Heavy-chain mutants of an antibody Fv against a Streptomyces phosphopantetheine-binding protein

The target was a phosphopantetheine-binding protein from Streptomyces, possibly a single domain of it: MYETLSRLLVQEFGISSDLVHPQSTARALEMDSLSLAELTVMITERTGLRFDEGGVTLDSTLEDIATHFVPSGEGTSPHGDSMPSVLE

The starting Fv, numbered sequentially along each chain, was: VH: EVQLVESGGGLVQPGRSLRLSCTASGFTSTLIIISWVRQAPGKGLEWVAEILYAGNFSHTEYAESVKGRFTISRDDSKSIVYLQMNSLRTEDTALYYCTRSIYERAPYSARHLYAMDVWGKGTTVTVSS VL: DIQMTQSPSSVSASVGDRVTITCRASQSISSFLNWYQQKPGKAPKLLIYAASKLQSGVPSRFSGSGSGTDFTLTISSLQPEDFASYFCQQTNNPPWTFGGGTKVEME

Structure prediction before any mutation:
Amino acid sequence: MYETLSRLLVQEFGISSDLVHPQSTARALEMDSLSLAELTVMITERTGLRFDEGGVTLDSTLEDIATHFVPSGEGTSPHGDSMPSVLE
Amino acid sequence: EVQLVESGGGLVQPGRSLRLSCTASGFTSTLIIISWVRQAPGKGLEWVAEILYAGNFSHTEYAESVKGRFTISRDDSKSIVYLQMNSLRTEDTALYYCTRSIYERAPYSARHLYAMDVWGKGTTVTVSS
Amino acid sequence: DIQMTQSPSSVSASVGDRVTITCRASQSISSFLNWYQQKPGKAPKLLIYAASKLQSGVPSRFSGSGSGTDFTLTISSLQPEDFASYFCQQTNNPPWTFGGGTKVEME
Repeated sequence: MYETLSRLLVQEFGISSDLVHPQSTARALEMDSLSLAELTVMITERTGLRFDEGGVTLDSTLEDIATHFVPSGEGTSPHGDSMPSVLE
Repeated sequence: EVQLVESGGGLVQPGRSLRLSCTASGFTSTLIIISWVRQAPGKGLEWVAEILYAGNFSHTEYAESVKGRFTISRDDSKSIVYLQMNSLRTEDTALYYCTRSIYERAPYSARHLYAMDVWGKGTTVTVSS
Repeated sequence: DIQMTQSPSSVSASVGDRVTITCRASQSISSFLNWYQQKPGKAPKLLIYAASKLQSGVPSRFSGSGSGTDFTLTISSLQPEDFASYFCQQTNNPPWTFGGGTKVEME
């Protein structure tokens, strides 16, 4: 996931590849909440993953943000009473 | 075509509460930016609050004059954005507009160009004893 | 907060006139500036965004220019439907501050 996130930041946002590494924060890359929201949409639309927002801020590192993209859990429960992953 | 319809305005006494609704339709984007902008009688425009959201991601911003008293929120199942206004003051008297912003990324930047391209017709809030 | 100062506060003009409205920011806002038109009893309407980009459906007699702190809205040949108030707005930093407005009225 980090590799996909890193590639999008360079290619779509035009951020210098020299500034993009796992310990970079979104704030250090001069992103705002709109840029972060747009990045999450790009990833979820291209991968089918969902974004678990819990605790992510502009001060999160890129590698931490990457861990918040998880399988959608859209598969129906085999038992009908099981829930997919619950979003907060 | 995007349309925004405000409702919930009225006459209230100082210190009381009121909830405005902005019913939105016609969105084709998964990332949506809705703001409240107010205009006091005979005055200019003042940005009040903003919510941006995409799926489970959301972020809110407030003008300093309303922070702690107003809360912007959404009910995604009904395509409604709310402005909860608590501890109302006479200076909150205004016509309240709901707006949608368009955005585009500035070239080679994490910054965005941003503009309010859709406005509702507004709902009037009068705070008076 | 970034303050936006519009001038003039009002202008009297005739159909066919060239009208120029200015907006000054208290600090650099690059090109993060919008222009809106508001007719009496109506909601504002977006005319120009990013200082100079014309919104879809806006007549080409409207143009915007400027960068940094000084910005201009120009109506090259005023039409009867252009008598209205005009507002600038900065989108560089929240709060998204508006100018005080300029009323364009019939001479």

All structures and binding effects described here were predicted by a model, and none is an experimental finding.

Heavy Y103F+R105I versus the starting parent gave a predicted binding advantage to the parent. Heavy Tyr103 had rested against target Leu34, while heavy Arg105 had formed salt bridges with target Glu12 and Glu38, hydrogen-bonded to the Glu12 backbone and touched Phe13. The mutant could not be placed reliably. Isoleucine cannot supply arginine's charge, a plausible cost, although the lost tyrosine hydroxyl may also have mattered.

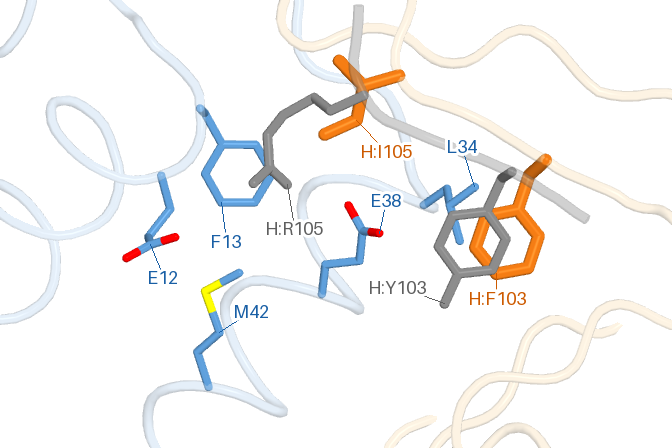
Heavy Y103F+R105I, with old side chains in gray, new ones in orange, and target Glu12, Phe13, Leu34 and Glu38 in blue. The close-ups each come from a single predicted structure, whose polar contacts are dashed; the description keeps to bonds found in a majority of the models.

For heavy F57H+Y108G, predicted binding was about steady, and the parent was retained. Heavy Phe57 had contacted target Leu36, Ala37, Phe51 and Glu53, whereas the smaller histidine kept only Phe51. Glycine gave up a marginal contact with target Phe13 and Gly14. The Fv shifted, and new contacts from heavy CDR3 to target Glu30 and Asp32 may have offset the lost packing.

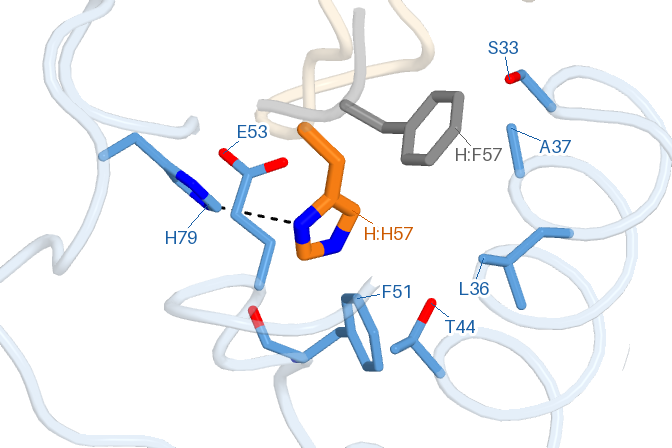
Heavy F57H beside target Leu36, Ala37, Phe51 and Glu53.

For heavy I33P+F57M, the model expected binding to fall sharply. Heavy Ile33 had lain against target Leu34, near the surface covered by heavy Phe57. No dependable complex emerged, so the cause was uncertain. Proline may have distorted the backbone, and flexible methionine may have been a poor substitute for a flat ring.

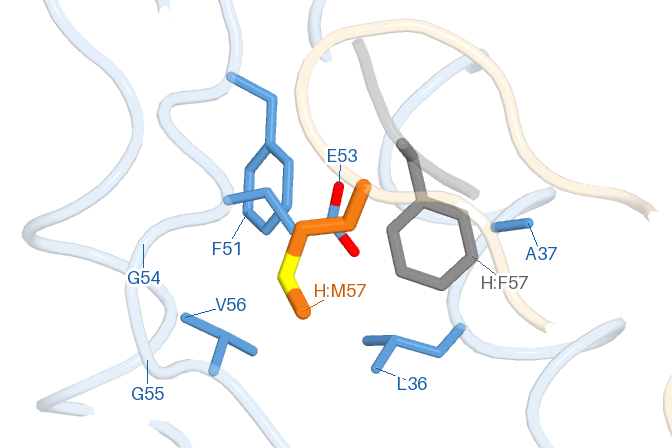
Heavy F57M overlaid on the parent's pose, with target Leu36, Ala37, Phe51 and Glu53.

Judged against the parent, heavy F57G+A110M conferred diminished predicted binding. Glycine removed the ring that had covered target Leu36 and Phe51. Methionine enlarged heavy Ala110, which had touched target Met31 and hydrogen-bonded through its backbone to target Ser35. The mutant's placement was uncertain, but lost hydrophobic packing at heavy position 57 was one reasonable explanation.

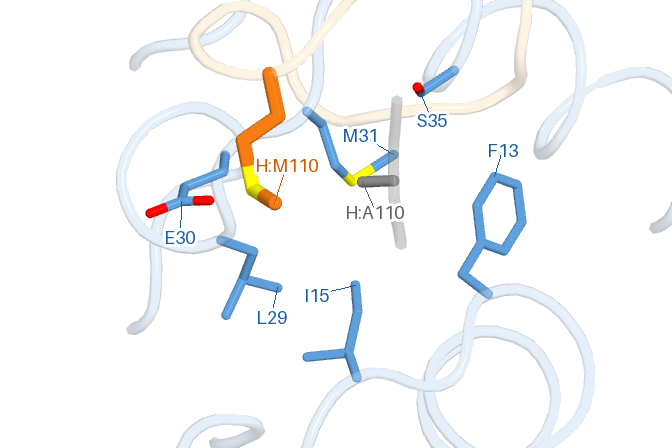
Heavy A110M overlaid on the parent's pose, with target Ile15, Met31 and Ser35.

Carrying heavy T30S+R105Y, the modelled complex appeared less stable than the parent's. Heavy Thr30 had hydrogen-bonded to target Glu45, and serine retained a hydroxyl. Tyrosine, however, could not reproduce the salt bridges of heavy Arg105 to target Glu12 and Glu38. That suggested a cost from lost charge, though no reliable structure was available to check it.

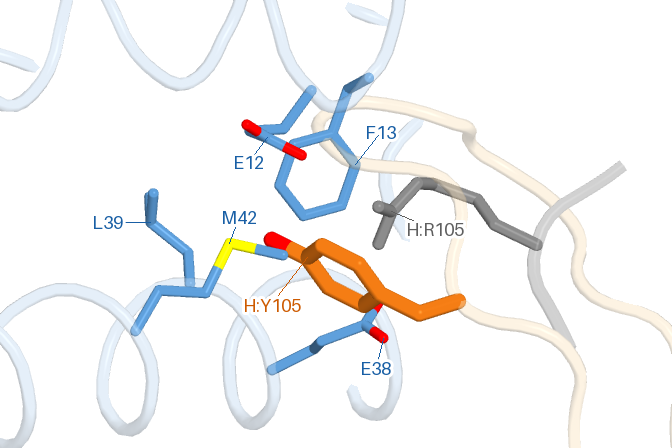
Heavy R105Y overlaid on the parent's pose, with target Glu12, Phe13 and Glu38.

In effect, heavy Y108T+A110R pushed predicted binding neither way, and the parent stood. Threonine made no persistent contact where tyrosine had only grazed the target. In a shifted pose, heavy Arg110 exchanged alanine's contacts with target Met31 and Ser35 for packing against Ile15 and a salt bridge to Glu30, apparently an even trade.

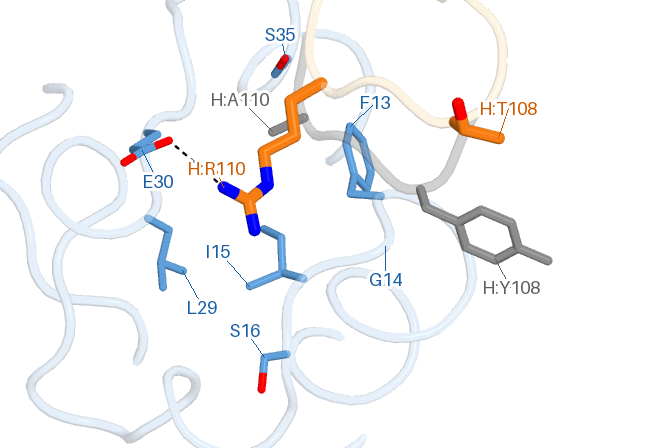
Heavy Y108T+A110R beside target Phe13, Gly14, Ile15 and Glu30.

Heavy L31I+S58R versus the parent gave a predicted advantage to the mutant, which became the new parent. Heavy Ile31 covered target Leu34, Ala37 and Glu38, as leucine had, and neighbouring heavy Thr30 gained packing against target Val41. Heavy Arg58 only brushed target Glu53, losing serine's backbone hydrogen bond. The β-branched isoleucine may have seated the loop better on the target helix, but the mutations were not tested separately.

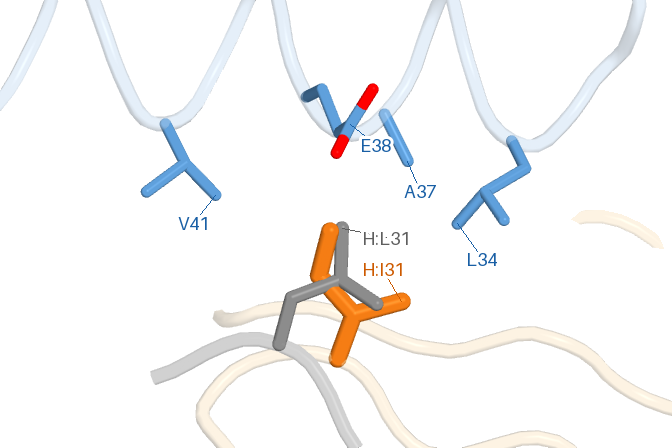
Heavy L31I beside target Leu34, Ala37, Glu38 and Val41.

For heavy L52D+R105H, predicted binding was much lower. Heavy Leu52 had pressed against target Leu34, and heavy Arg105 had engaged target Glu38 and the Glu12 backbone. The mutant had no trustworthy orientation, but both mutations looked costly: aspartate put a charge at a hydrophobic contact, and histidine is shorter than arginine and mostly neutral.

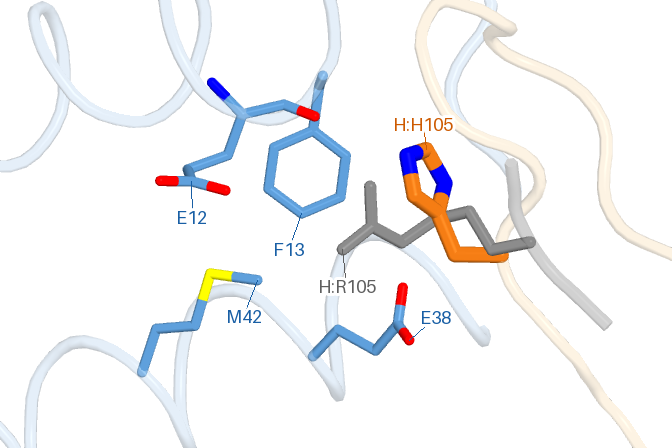
Heavy R105H overlaid on the parent's pose, with target Glu12, Phe13 and Glu38.

For heavy R111A+H112R, the model expected binding to fall. Alanine removed a salt bridge to target Asp32. Heavy Arg112 formed its own salt bridges with target Asp32 and Glu38 and still contacted Leu34 and Ser35, but lacked histidine's backbone hydrogen bond to Asp32 and its packing against Glu38. The compact ring may have suited this polar cluster better, even though heavy Tyr103 gained contact with target Glu38 in the mutant.

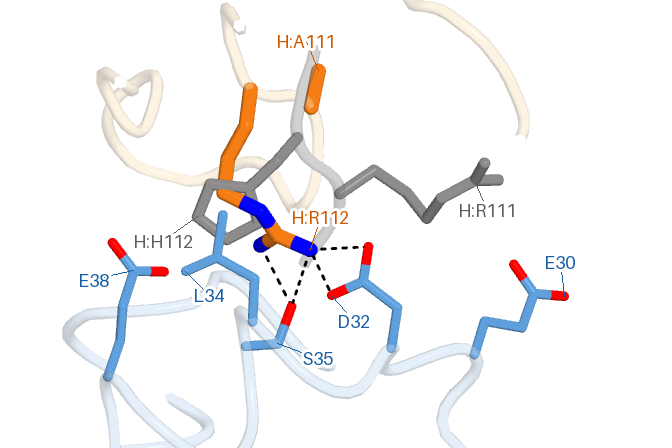
Heavy R111A+H112R beside target Asp32, Leu34, Ser35 and Glu38.

Judged against the parent, heavy R58I+Y114I conferred improved predicted binding and was carried forward. Heavy Ile58 remained at the fringe of target Glu53, and heavy Ile114 kept tyrosine's contact with target Leu34. Heavy His112 gained packing against target Asp32. A smaller neighbour may have let it settle closer, although the largely unchanged contacts explained little.

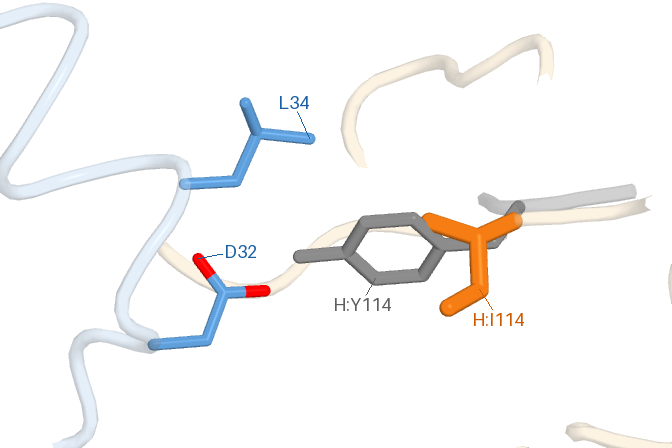
Heavy Y114I beside target Asp32 and Leu34.

Carrying heavy L52F+Y103P, the modelled complex appeared far less stable than the parent's. Heavy Phe52 added target Ala37 to leucine's contacts with Ser33 and Leu34, and heavy Pro103 still reached target Leu34. However, heavy Thr30, Ile31 and Phe57 lost target Val41, Ala37 and Leu36, respectively. The larger ring may have crowded its neighbours, or proline may have strained heavy CDR3.

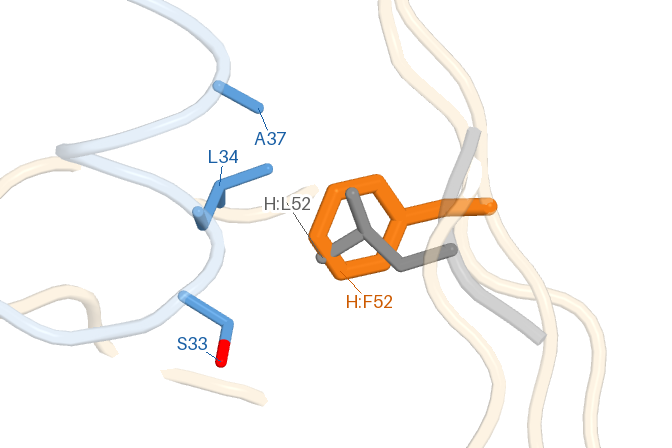
Heavy L52F beside target Ser33, Leu34 and Ala37.

Overall, heavy F57L+Y103M pushed predicted binding steeply downward. Heavy Leu57 kept target Ala37 and Phe51 and reached Met83, but lost Leu36 and Thr40. Methionine preserved the contact with target Leu34. Heavy Thr30 and Ile31 also lost packing, suggesting a looser fit along the helix that a new salt bridge from heavy Arg111 to target Asp32 did not repay.

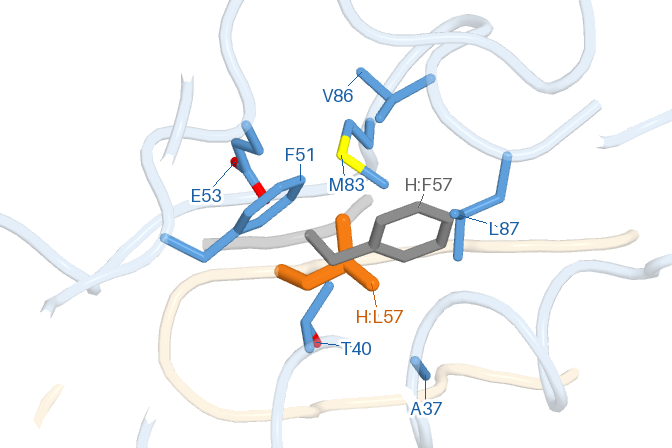
Heavy F57L beside target Ala37, Thr40, Phe51 and Met83.

Heavy R105K+A110R versus the parent left the predicted advantage with the parent. Lysine retained the salt bridge to target Glu38 but lost the packing against Phe13, while heavy Arg110 kept alanine's contacts with target Ile15, Met31 and Ser35. This suggested that the flat guanidinium group of heavy Arg105 offered more than charge, though a cost from the second mutation could not be excluded.

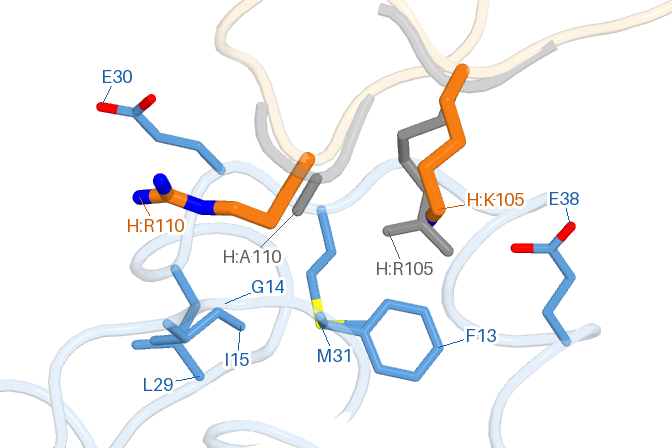
Heavy R105K+A110R beside target Phe13, Ile15, Met31 and Glu38.

For heavy R111Y+H112K, computed binding was lower. Tyrosine lay against target Leu34, whereas arginine had only skimmed Glu30, Asp32 and Ser35. Heavy Lys112 scarcely reached target Leu34 and lost histidine's hydrogen bonds to Asp32, Ser35 and Glu38. The Fv moved, and heavy Leu52 and Ala110 lost packing, consistent with an anchoring role for the histidine.

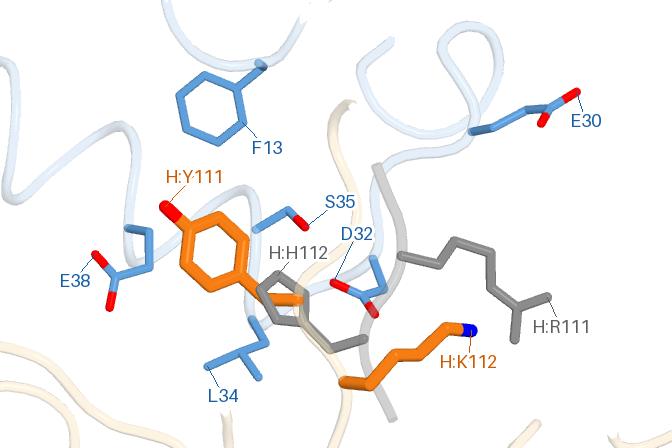
Heavy R111Y+H112K beside target Asp32, Leu34, Ser35 and Glu38.

For heavy N56S+R105W, the model expected binding to fall greatly. Serine preserved asparagine's hydrogen bond to the target Phe51 backbone, with its packing moving from Phe51 to Glu53. Tryptophan lost the salt bridge to target Glu38 and made only glancing contacts. The pose changed and heavy Ala110 parted from target Ile15 and Met31, perhaps because the bulky, neutral indole fitted poorly.

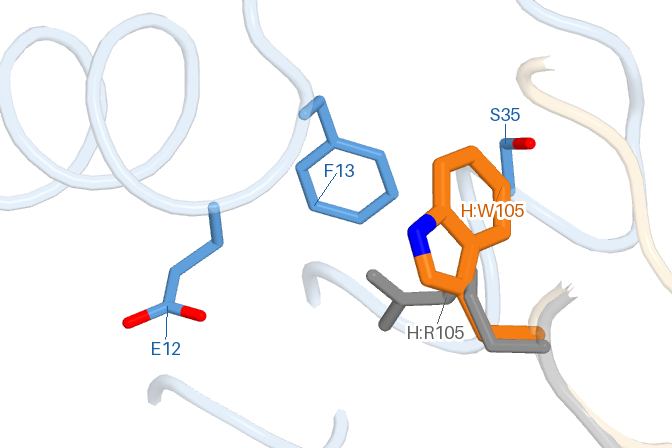
Heavy R105W near target Glu12, Phe13 and Ser35, with the parent overlaid on the mutant's pose.

Judged against the parent, heavy I58L+R105Q conferred greatly diminished predicted binding. Heavy position 58 stayed peripheral, near target Ser33 instead of Glu53. Glutamine hydrogen-bonded to the target Glu12 backbone but lost Phe13 and the Glu38 salt bridge, and the Fv shifted. Neutral hydrogen bonding therefore seemed insufficient at this acidic site.

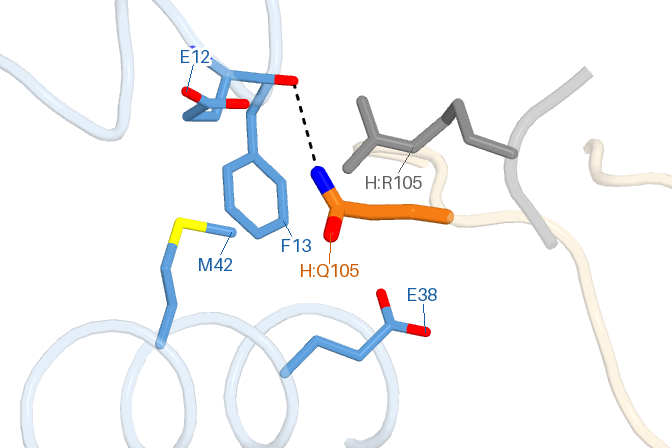
Heavy R105Q near target Glu12, Phe13 and Glu38, with the parent overlaid on the mutant's pose.

Carrying heavy T30D+Y108G, the modelled complex appeared more stable, and this mutant became the parent. The contacts did not explain the gain. Aspartate gave up threonine's packing against target Val41 and lay near the like charge of Glu45, while heavy position 108 made no lasting contact before or after. Glycine might have relaxed the loop, but it had brought no net gain alongside heavy F57H.

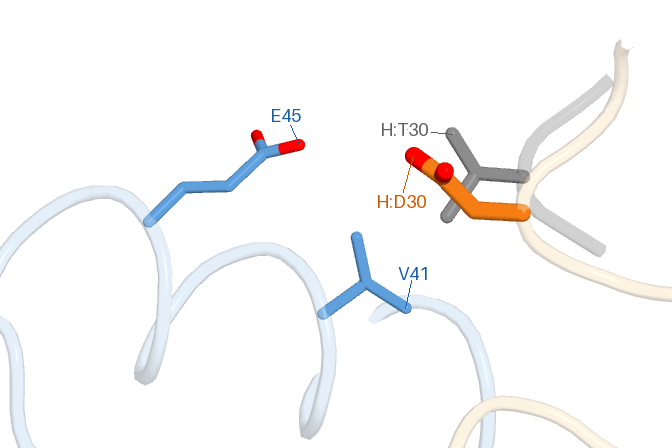
Heavy T30D beside target Val41 and Glu45.

In short, heavy R105M+A110I pushed predicted binding far downward. Methionine could reproduce neither arginine's salt bridge to target Glu38 nor its hydrogen bond to the Glu12 backbone. Isoleucine added branched bulk where alanine had fitted against target Ile15 and Met31. Either could have contributed, and the mutant could not be positioned with confidence.

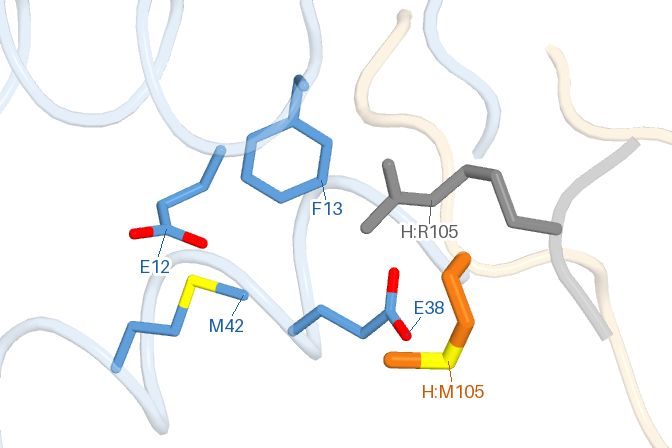
Heavy R105M overlaid on the parent's pose, with target Glu12, Phe13 and Glu38.

The best design carried heavy T30D+L31I+S58I+Y108G+Y114I and an unchanged light chain. Its interface was modelled with confidence, and it was predicted to bind far better than the starting Fv. Its sequence was: VH: EVQLVESGGGLVQPGRSLRLSCTASGFTSDIIIISWVRQAPGKGLEWVAEILYAGNFIHTEYAESVKGRFTISRDDSKSIVYLQMNSLRTEDTALYYCTRSIYERAPGSARHLIAMDVWGKGTTVTVSS VL: DIQMTQSPSSVSASVGDRVTITCRASQSISSFLNWYQQKPGKAPKLLIYAASKLQSGVPSRFSGSGSGTDFTLTISSLQPEDFASYFCQQTNNPPWTFGGGTKVEME

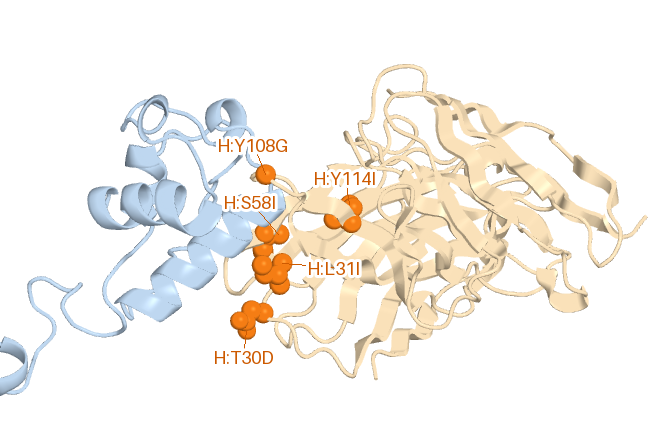
The whole final complex, with the target in pale blue, the Fv in pale orange and side chains that differ from the start as orange spheres.

The predictions favoured a binder that surrounded target Leu34 with hydrophobic side chains, supplied here by heavy Ile31, Ile33, Leu52 and Tyr103. Alongside them, they favoured an aromatic ring at heavy position 57, where phenylalanine covered target Leu36, Ala37 and Phe51 and only histidine appeared in a mutant that held level. Heavy Asn56 and His59 added hydrogen bonds to the target Phe51 backbone and Ser33, respectively.

On the acidic part of the site, the predictions favoured arginine at heavy position 105, spanning target Glu38, Phe13 and the Glu12 backbone, and histidine at heavy position 112, linking target Asp32 and Glu38. Alanine sufficed at heavy position 110, against target Ile15 and Met31, although arginine was tolerated in one pairing. Because mutations always came in pairs, these individual preferences remained inferences. Predicted gains came from mutants that preserved this core while making a conservative swap or altering its rim. The changes to avoid were replacing heavy Arg105 or His112, even with another basic residue, removing the ring at heavy position 57, adding charge or bulk at heavy position 52, and placing proline at heavy position 33 or 103.